Biochemist: The target is a Toll/interleukin-1 receptor domain-containing protein.

Target sequence: MVGKKKVTERYMSYRIFISSAQGDGDLARDLAKRLEKAGLEVLMPAESPGENVVAKINSNLRKADEVIVIFTNNSIDSKSLLFEMGAATSLEKQVTPIIQGVEPEKLPMLIKQMEYVRYSDLERYISKLKQRANVSSEAA

Starting binder: QRRRRFRLGRRFFASLLEEIEDPEAKREAMRLVDRFFDFLQGGEDFSRDLAEAFRQLRELMDEIFDR

Structure prediction before any mutation:
């Protein structure tokens, strides 16, 4: 067995921001961990007290190449997530809704019209993410 | 360069604005959305101004919707 398996490729400058509602933090952290294991850079939100939470979200949105927004039955009606969707799409970011446990008829129409990802298909999505990120790594 | 390239983003904000019941709050939110898009369309990004517009709009939305 050659020892090259321990080296995870780093995908240069492809940054991912994960947006999720309060209460869905464990799911967001699980996703972040899986993306980092795949070699992708994840921009973490600030949860410290104080006024800089909104500034951190804005900074992460501006830095991100792709924004993942997590929807669950807990967050299907979240206005903060709708706001972040609006901001991210207006900044022309790649936006991917990830859906866990929400029945299709309950999804907002704007989300239904997007290429959303079911959480059960996450491994396929991660493969596509790596392809989007991988151009500069392979040029080397 | 026209507002067409922001159509999806505008639809998300329009959906949010439609749910605001207080006329004064709605008027302020609409003003902040307009400012946000004005700075986006400026091309040259006054990134401080855009960040401030985002901050004000997000804080207003959180206040209105308790989230």

Structural biologist: The structures are computed, so every binding effect is a prediction, not a measurement.

Biochemist: Round one puts R55M + R67Q into the binder. Worth it?

Structural biologist: Probably not; predicted binding falls, so the starting design remains the template, our best so far. Binder R55 only grazes target V54, and binder R67 has no lasting contact. The variant has no reliable placement, and neither replacement can be singled out.

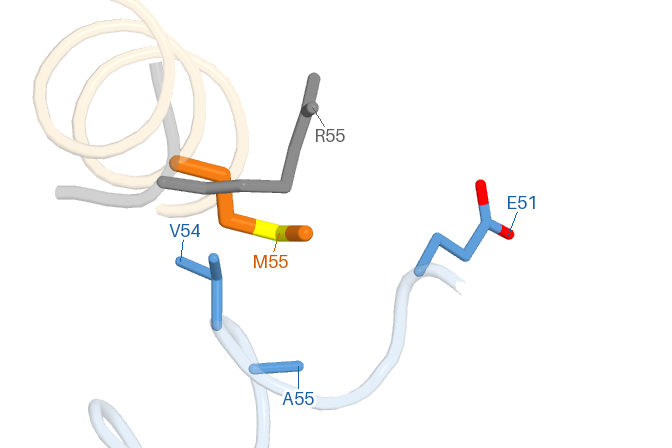
R55M overlaid on the template's pose near target E51, V54 and A55, with the old side chain gray, the new one orange and target residues blue. Dashes in these pictures mark polar contacts in a single prediction; a bond that most other predictions lack is treated as absent in the text.

Biochemist: Does R58Y outperform the template?

Structural biologist: No, it is predicted to underperform. In the binder's third helix, R58 rests against target V54 and F83 and forms a salt bridge with E84. Tyrosine's position is uncertain, but losing that charge pairing is a plausible cost.

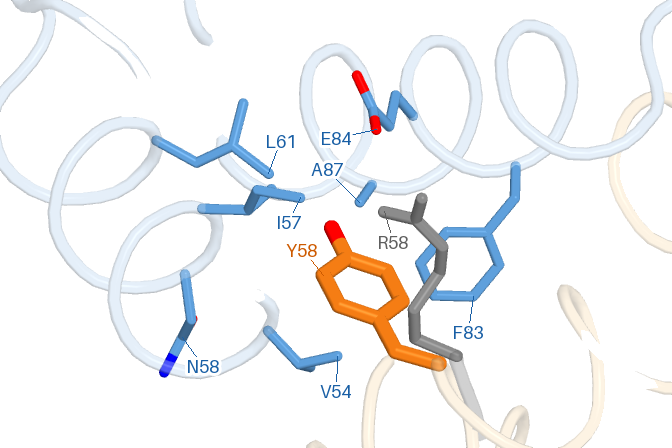
R58Y overlaid on the template's pose beside target V54, F83 and E84.

Biochemist: Should F12Y count as a downgrade?

Structural biologist: Yes, a large predicted one. F12, in the binder's first helix, nestles among target L82, M85, G86, L110, I111 and M114. No dependable pose emerges for tyrosine; this greasy patch may tolerate neither the extra size nor a polar group.

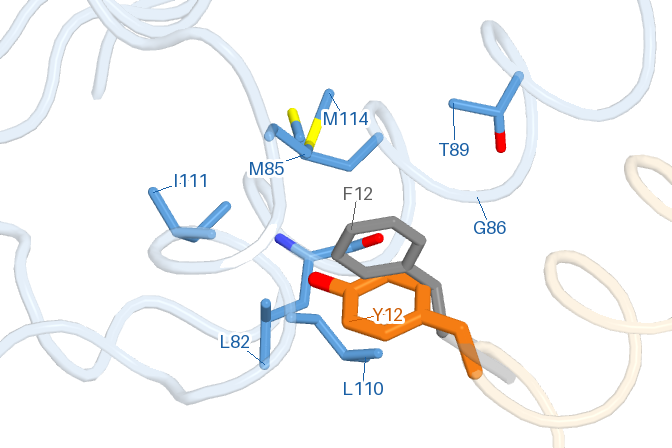
F12Y overlaid on the template's pose among target L82, M85, L110 and M114.

Biochemist: Is the E19P version a better binder?

Structural biologist: No, it is predicted to be far poorer. Binder E19 makes a salt bridge with target K79. Proline removes the charge and a backbone hydrogen-bond donor, possibly disturbing the first helix, though the resulting arrangement is unclear.

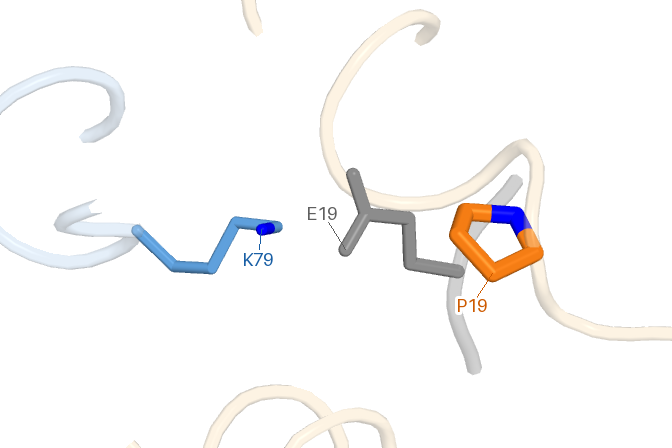
E19P with target K79.

Biochemist: Is G9T worth making?

Structural biologist: Probably not; computed binding drops sharply. G9, in the binder's first helix, skims target G86, T89 and S90. The variant cannot be placed reliably, but a branched side chain could crowd this close approach.

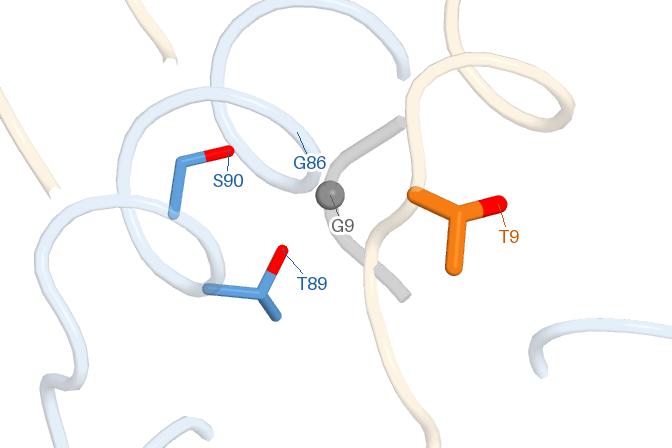
G9T overlaid on the template's pose near target G86, T89 and S90.

Biochemist: Does L8Y beat the template?

Structural biologist: No, it falls far behind in the predictions. L8, on the same binder helix, leans on target T89. A bulky ring may fit badly there, although no trustworthy pose confirms that.

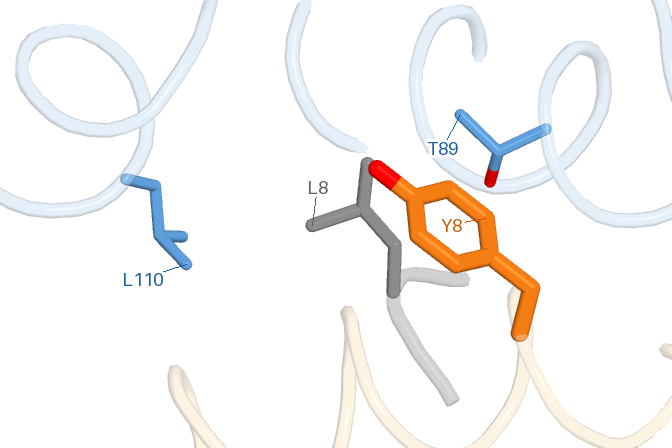
L8Y with target T89 and L110.

Biochemist: Would F12W be a downgrade?

Structural biologist: Yes, weaker binding is expected, though the loss is smaller than with tyrosine. Its contacts are uncertain, but tryptophan may be too big for the target patch around L82, M85 and L110 that holds phenylalanine.

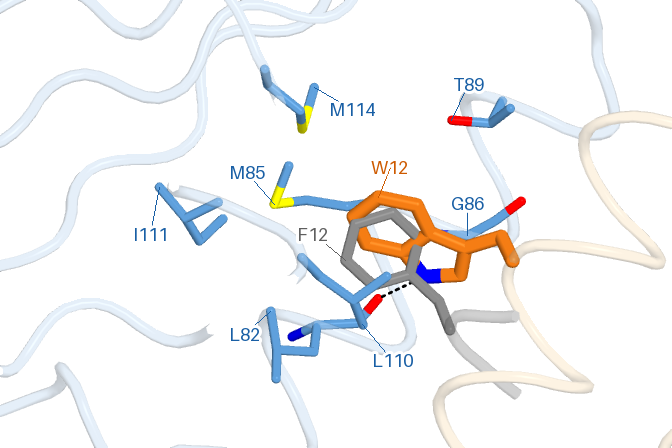
F12W among target L82, M85, L110 and M114.

Biochemist: Does F6L give a better binder in round eight?

Structural biologist: Yes, it is predicted to be far better, and becomes the template. Leucine keeps phenylalanine's contact between the binder's first helix and target S90, while binder R58 picks up target I57. The smaller side chain may let the binder settle more comfortably, but the contacts hardly explain so large a gain.

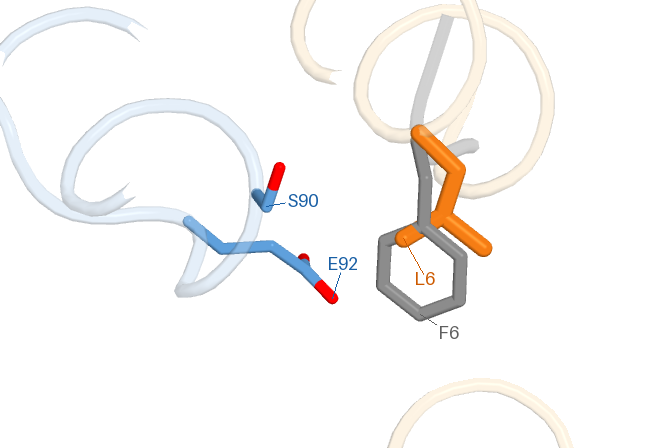
F6L with target S90 and E92.

Biochemist: Is adding E59Y worthwhile?

Structural biologist: Not for binding; little change is expected, so the template stays. E59, in the binder's third helix, only brushes target V54, and tyrosine finds no steady partner. Binder R58 loses target I57 without evident cost.

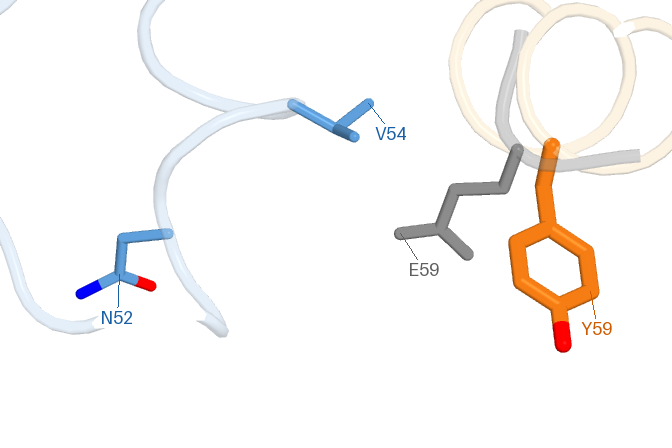
E59Y near target N52 and V54.

Biochemist: Does R58A outperform the template?

Structural biologist: No, its modelled binding is weaker. Alanine touches target V54 and F83 but gives up arginine's contact with I57 and salt bridge to E84, and binder R55 loses target V54. Again, the charge seems useful.

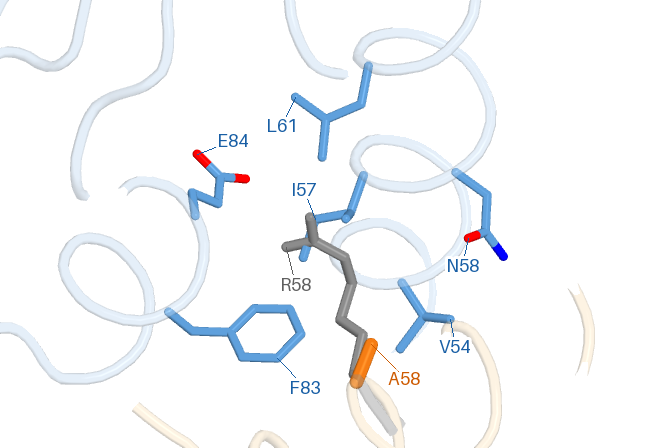
R58A beside target V54, I57, F83 and E84.

Biochemist: Is A51D a step down?

Structural biologist: No, a predicted upgrade, and it joins F6L in the template. Alanine, in the binder's third helix, scarcely reaches target N58, whereas aspartate forms a salt bridge with target R62. That pairing probably outweighs binder R55 losing its hold on target V54.

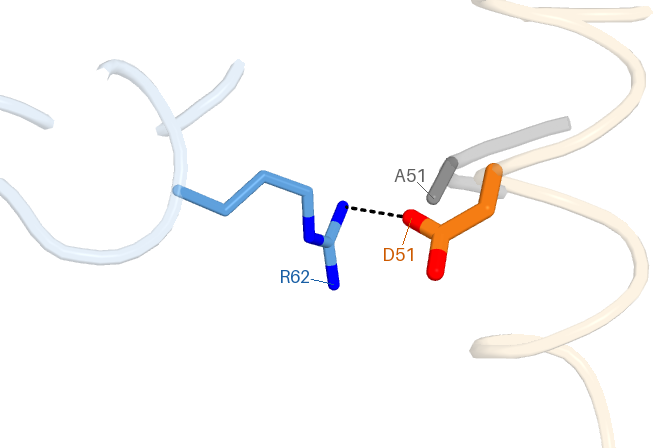
A51D with target R62.

Biochemist: Is the R10N version the better binder?

Structural biologist: No, it is predicted to be much poorer. Arginine, in the binder's first helix, just grazes target S90; asparagine hydrogen-bonds to S90 and the backbone of target G86. Other contacts appear too, but binder R2 and R5 both let go of target E92, breaking R2's salt bridge. The new bonds may not repay that loss.

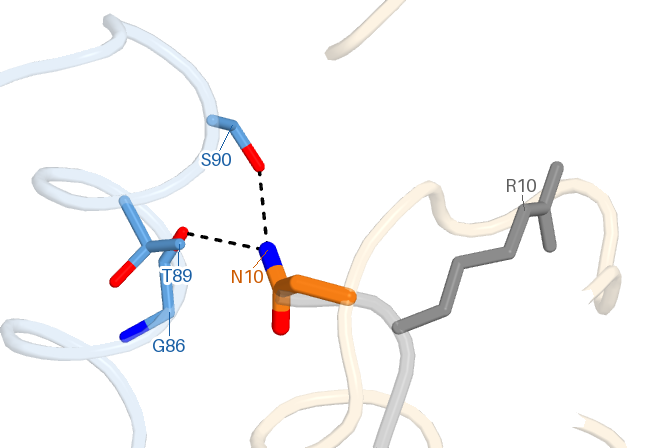
R10N near target G86, T89 and S90.

Biochemist: What about R55A? Worth it?

Structural biologist: Not for binding; the prediction is about level, and the template stands. Arginine lightly touches target V54 and N58, and alanine only N58, suggesting a dispensable side chain. Binder R5 also slips off target E92 without a clear penalty.

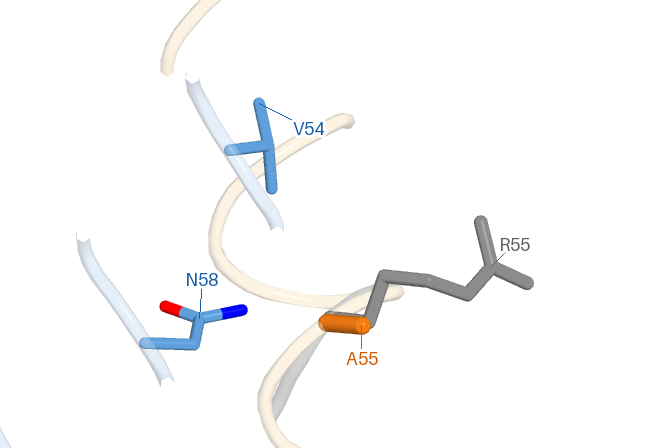
R55A with target V54 and N58.

Biochemist: Does L40E + L50I outdo the template?

Structural biologist: No, it is predicted to do far worse. L40, in the binder's second helix, sits against target S90, while glutamate merely skims S90 and L91. At binder position 50, isoleucine keeps a faint touch on target R62 but none on L91. Binder F54 also loses target L61 and F83. A charge may be unwelcome here, but this round cannot separate the replacements.

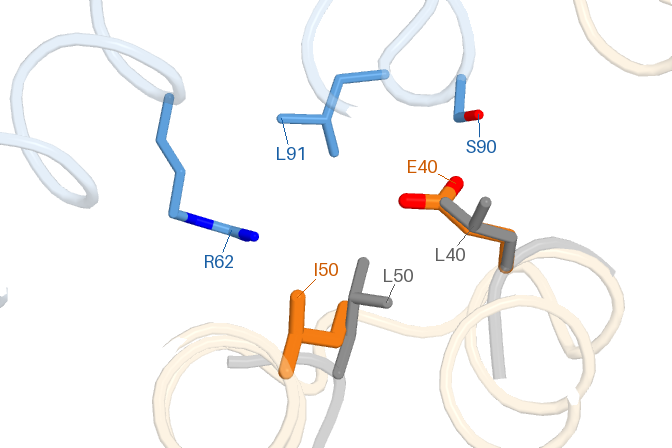
L40E + L50I near target R62, S90 and L91.

Biochemist: Should we consider F37W a downgrade?

Structural biologist: Yes, a steep one in computed binding. Either ring reaches target S90 from the binder's second helix, but other contacts shift: binder F36 trades target S90 for A87, and binder E19 and R58 lose their packing against target K79 and V54, respectively. The larger ring may nudge the whole binder.

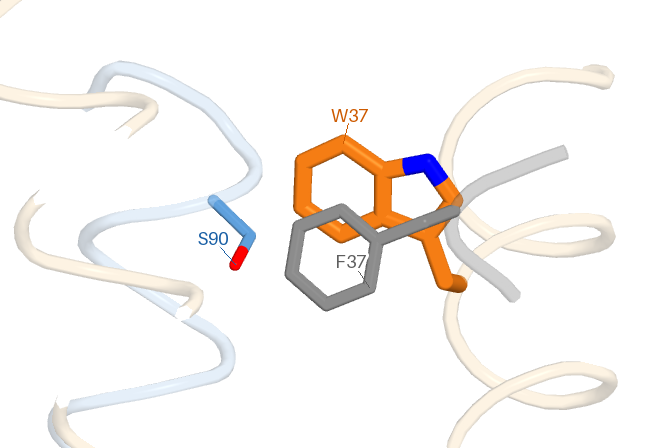
F37W with target S90.

Biochemist: Does F12I + F36Y make a better binder?

Structural biologist: Yes, a far better one by prediction, and both enter the template. Binder I12 keeps target L82, M85, G86 and L110, dropping M114. Binder Y36 exchanges firm contact with target S90 for light touches on A87, S90 and L91. Elsewhere, binder L40 gains target L91, and binder S47 and D51 hydrogen-bond to target R62 and N58, respectively, while binder R58 leaves target I57 and N58. The pair may seat the helices better, but neither earns the credit alone.

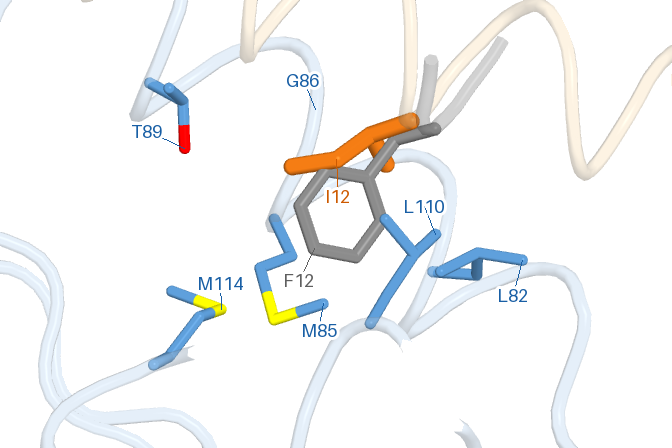
F12I among target L82, M85, G86 and L110.

Biochemist: Is L16E worth having?

Structural biologist: Probably not; predicted binding falls heavily. L16, in the binder's first helix, lies against target K79, L82 and F83. Glutamate yields no reliable pose. Despite the nearby lysine, burying a charge against two hydrophobic residues is likely costly.

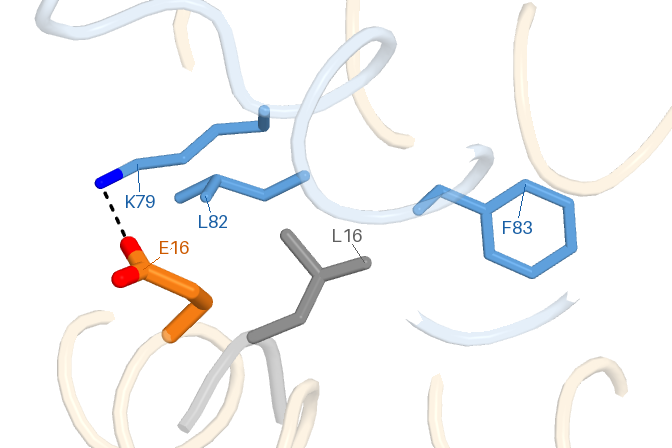
L16E beside target K79, L82 and F83.

Biochemist: Does F37M + R58F outperform the template?

Structural biologist: No, it is expected to bind less well. Binder M37 still meets target S90. Binder F58 keeps target V54 and F83 and adds I57, but cannot pair with E84. That fits the other losses at position 58, although methionine may contribute.

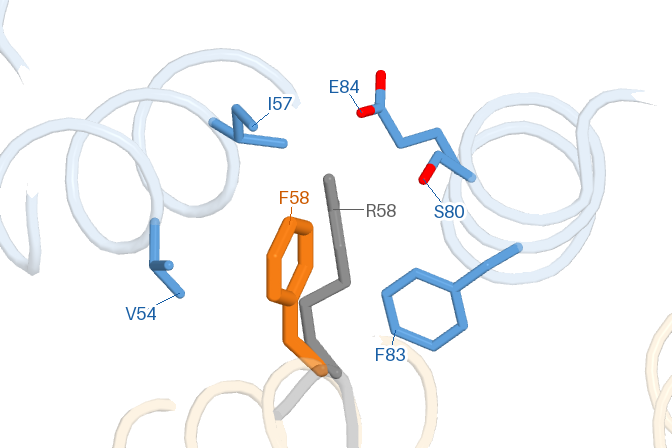
R58F near target V54, I57, F83 and E84.

Biochemist: Is R5Y a downgrade?

Structural biologist: No, essentially a lateral move in predicted binding, and it is not kept. Tyrosine, in the binder's first helix, still lies against target E92 but lacks arginine's hydrogen bond to its backbone. Binder R2 loses its salt bridge, and binder L40 loses target L91. The contacts do not explain why this costs so little.

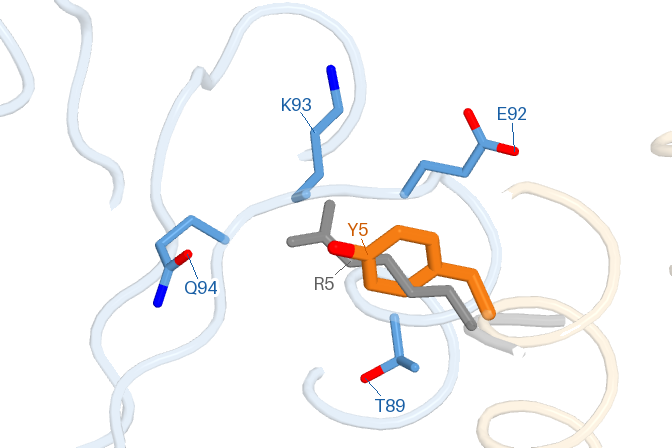
R5Y with target T89, E92, K93 and Q94.

Biochemist: Which design is best overall?

Structural biologist: The one carrying F6L + F12I + F36Y + A51D. It is predicted to bind far better than the start, with a confidently modelled interface.

Final binder: QRRRRLRLGRRIFASLLEEIEDPEAKREAMRLVDRYFDFLQGGEDFSRDLDEAFRQLRELMDEIFDR

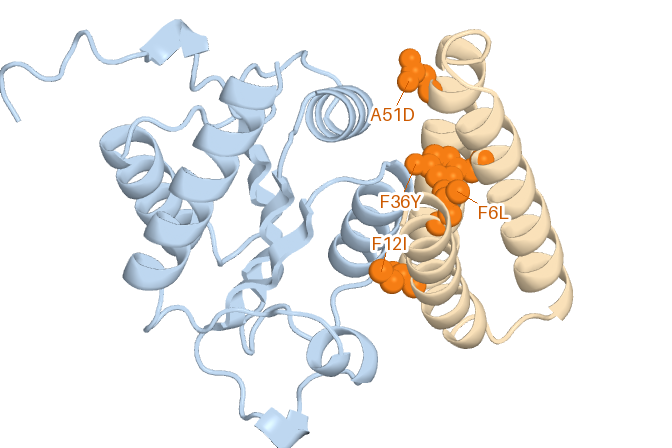
The final complex, with the target pale blue, the binder pale orange and side chains that differ from the start as orange spheres.

Biochemist: What does this target want from a binder?

Structural biologist: The predictions favor a close, hydrophobic fit along the target helix from K79 to L91. Binder I12, F13 and L16 cover the stretch from target L82 to A87, binder F54, L57 and M61 gather around target F83, and binder L8, F37 and L40 meet target T89 to L91. Leucine is favored at binder position 6, as is I12 together with Y36.

Around that core, they favor complementary charges: binder E19 with target K79, binder D51 with target R62, and binder R58 with target E84. Binder positions 5, 55 and 59 each tolerate a replacement.

In the binder, they argue against larger rings at 8, 12 and 37, threonine in place of G9, asparagine at 10, proline at 19, an uncharged residue at 58, and glutamate at 16 or, less certainly, 40.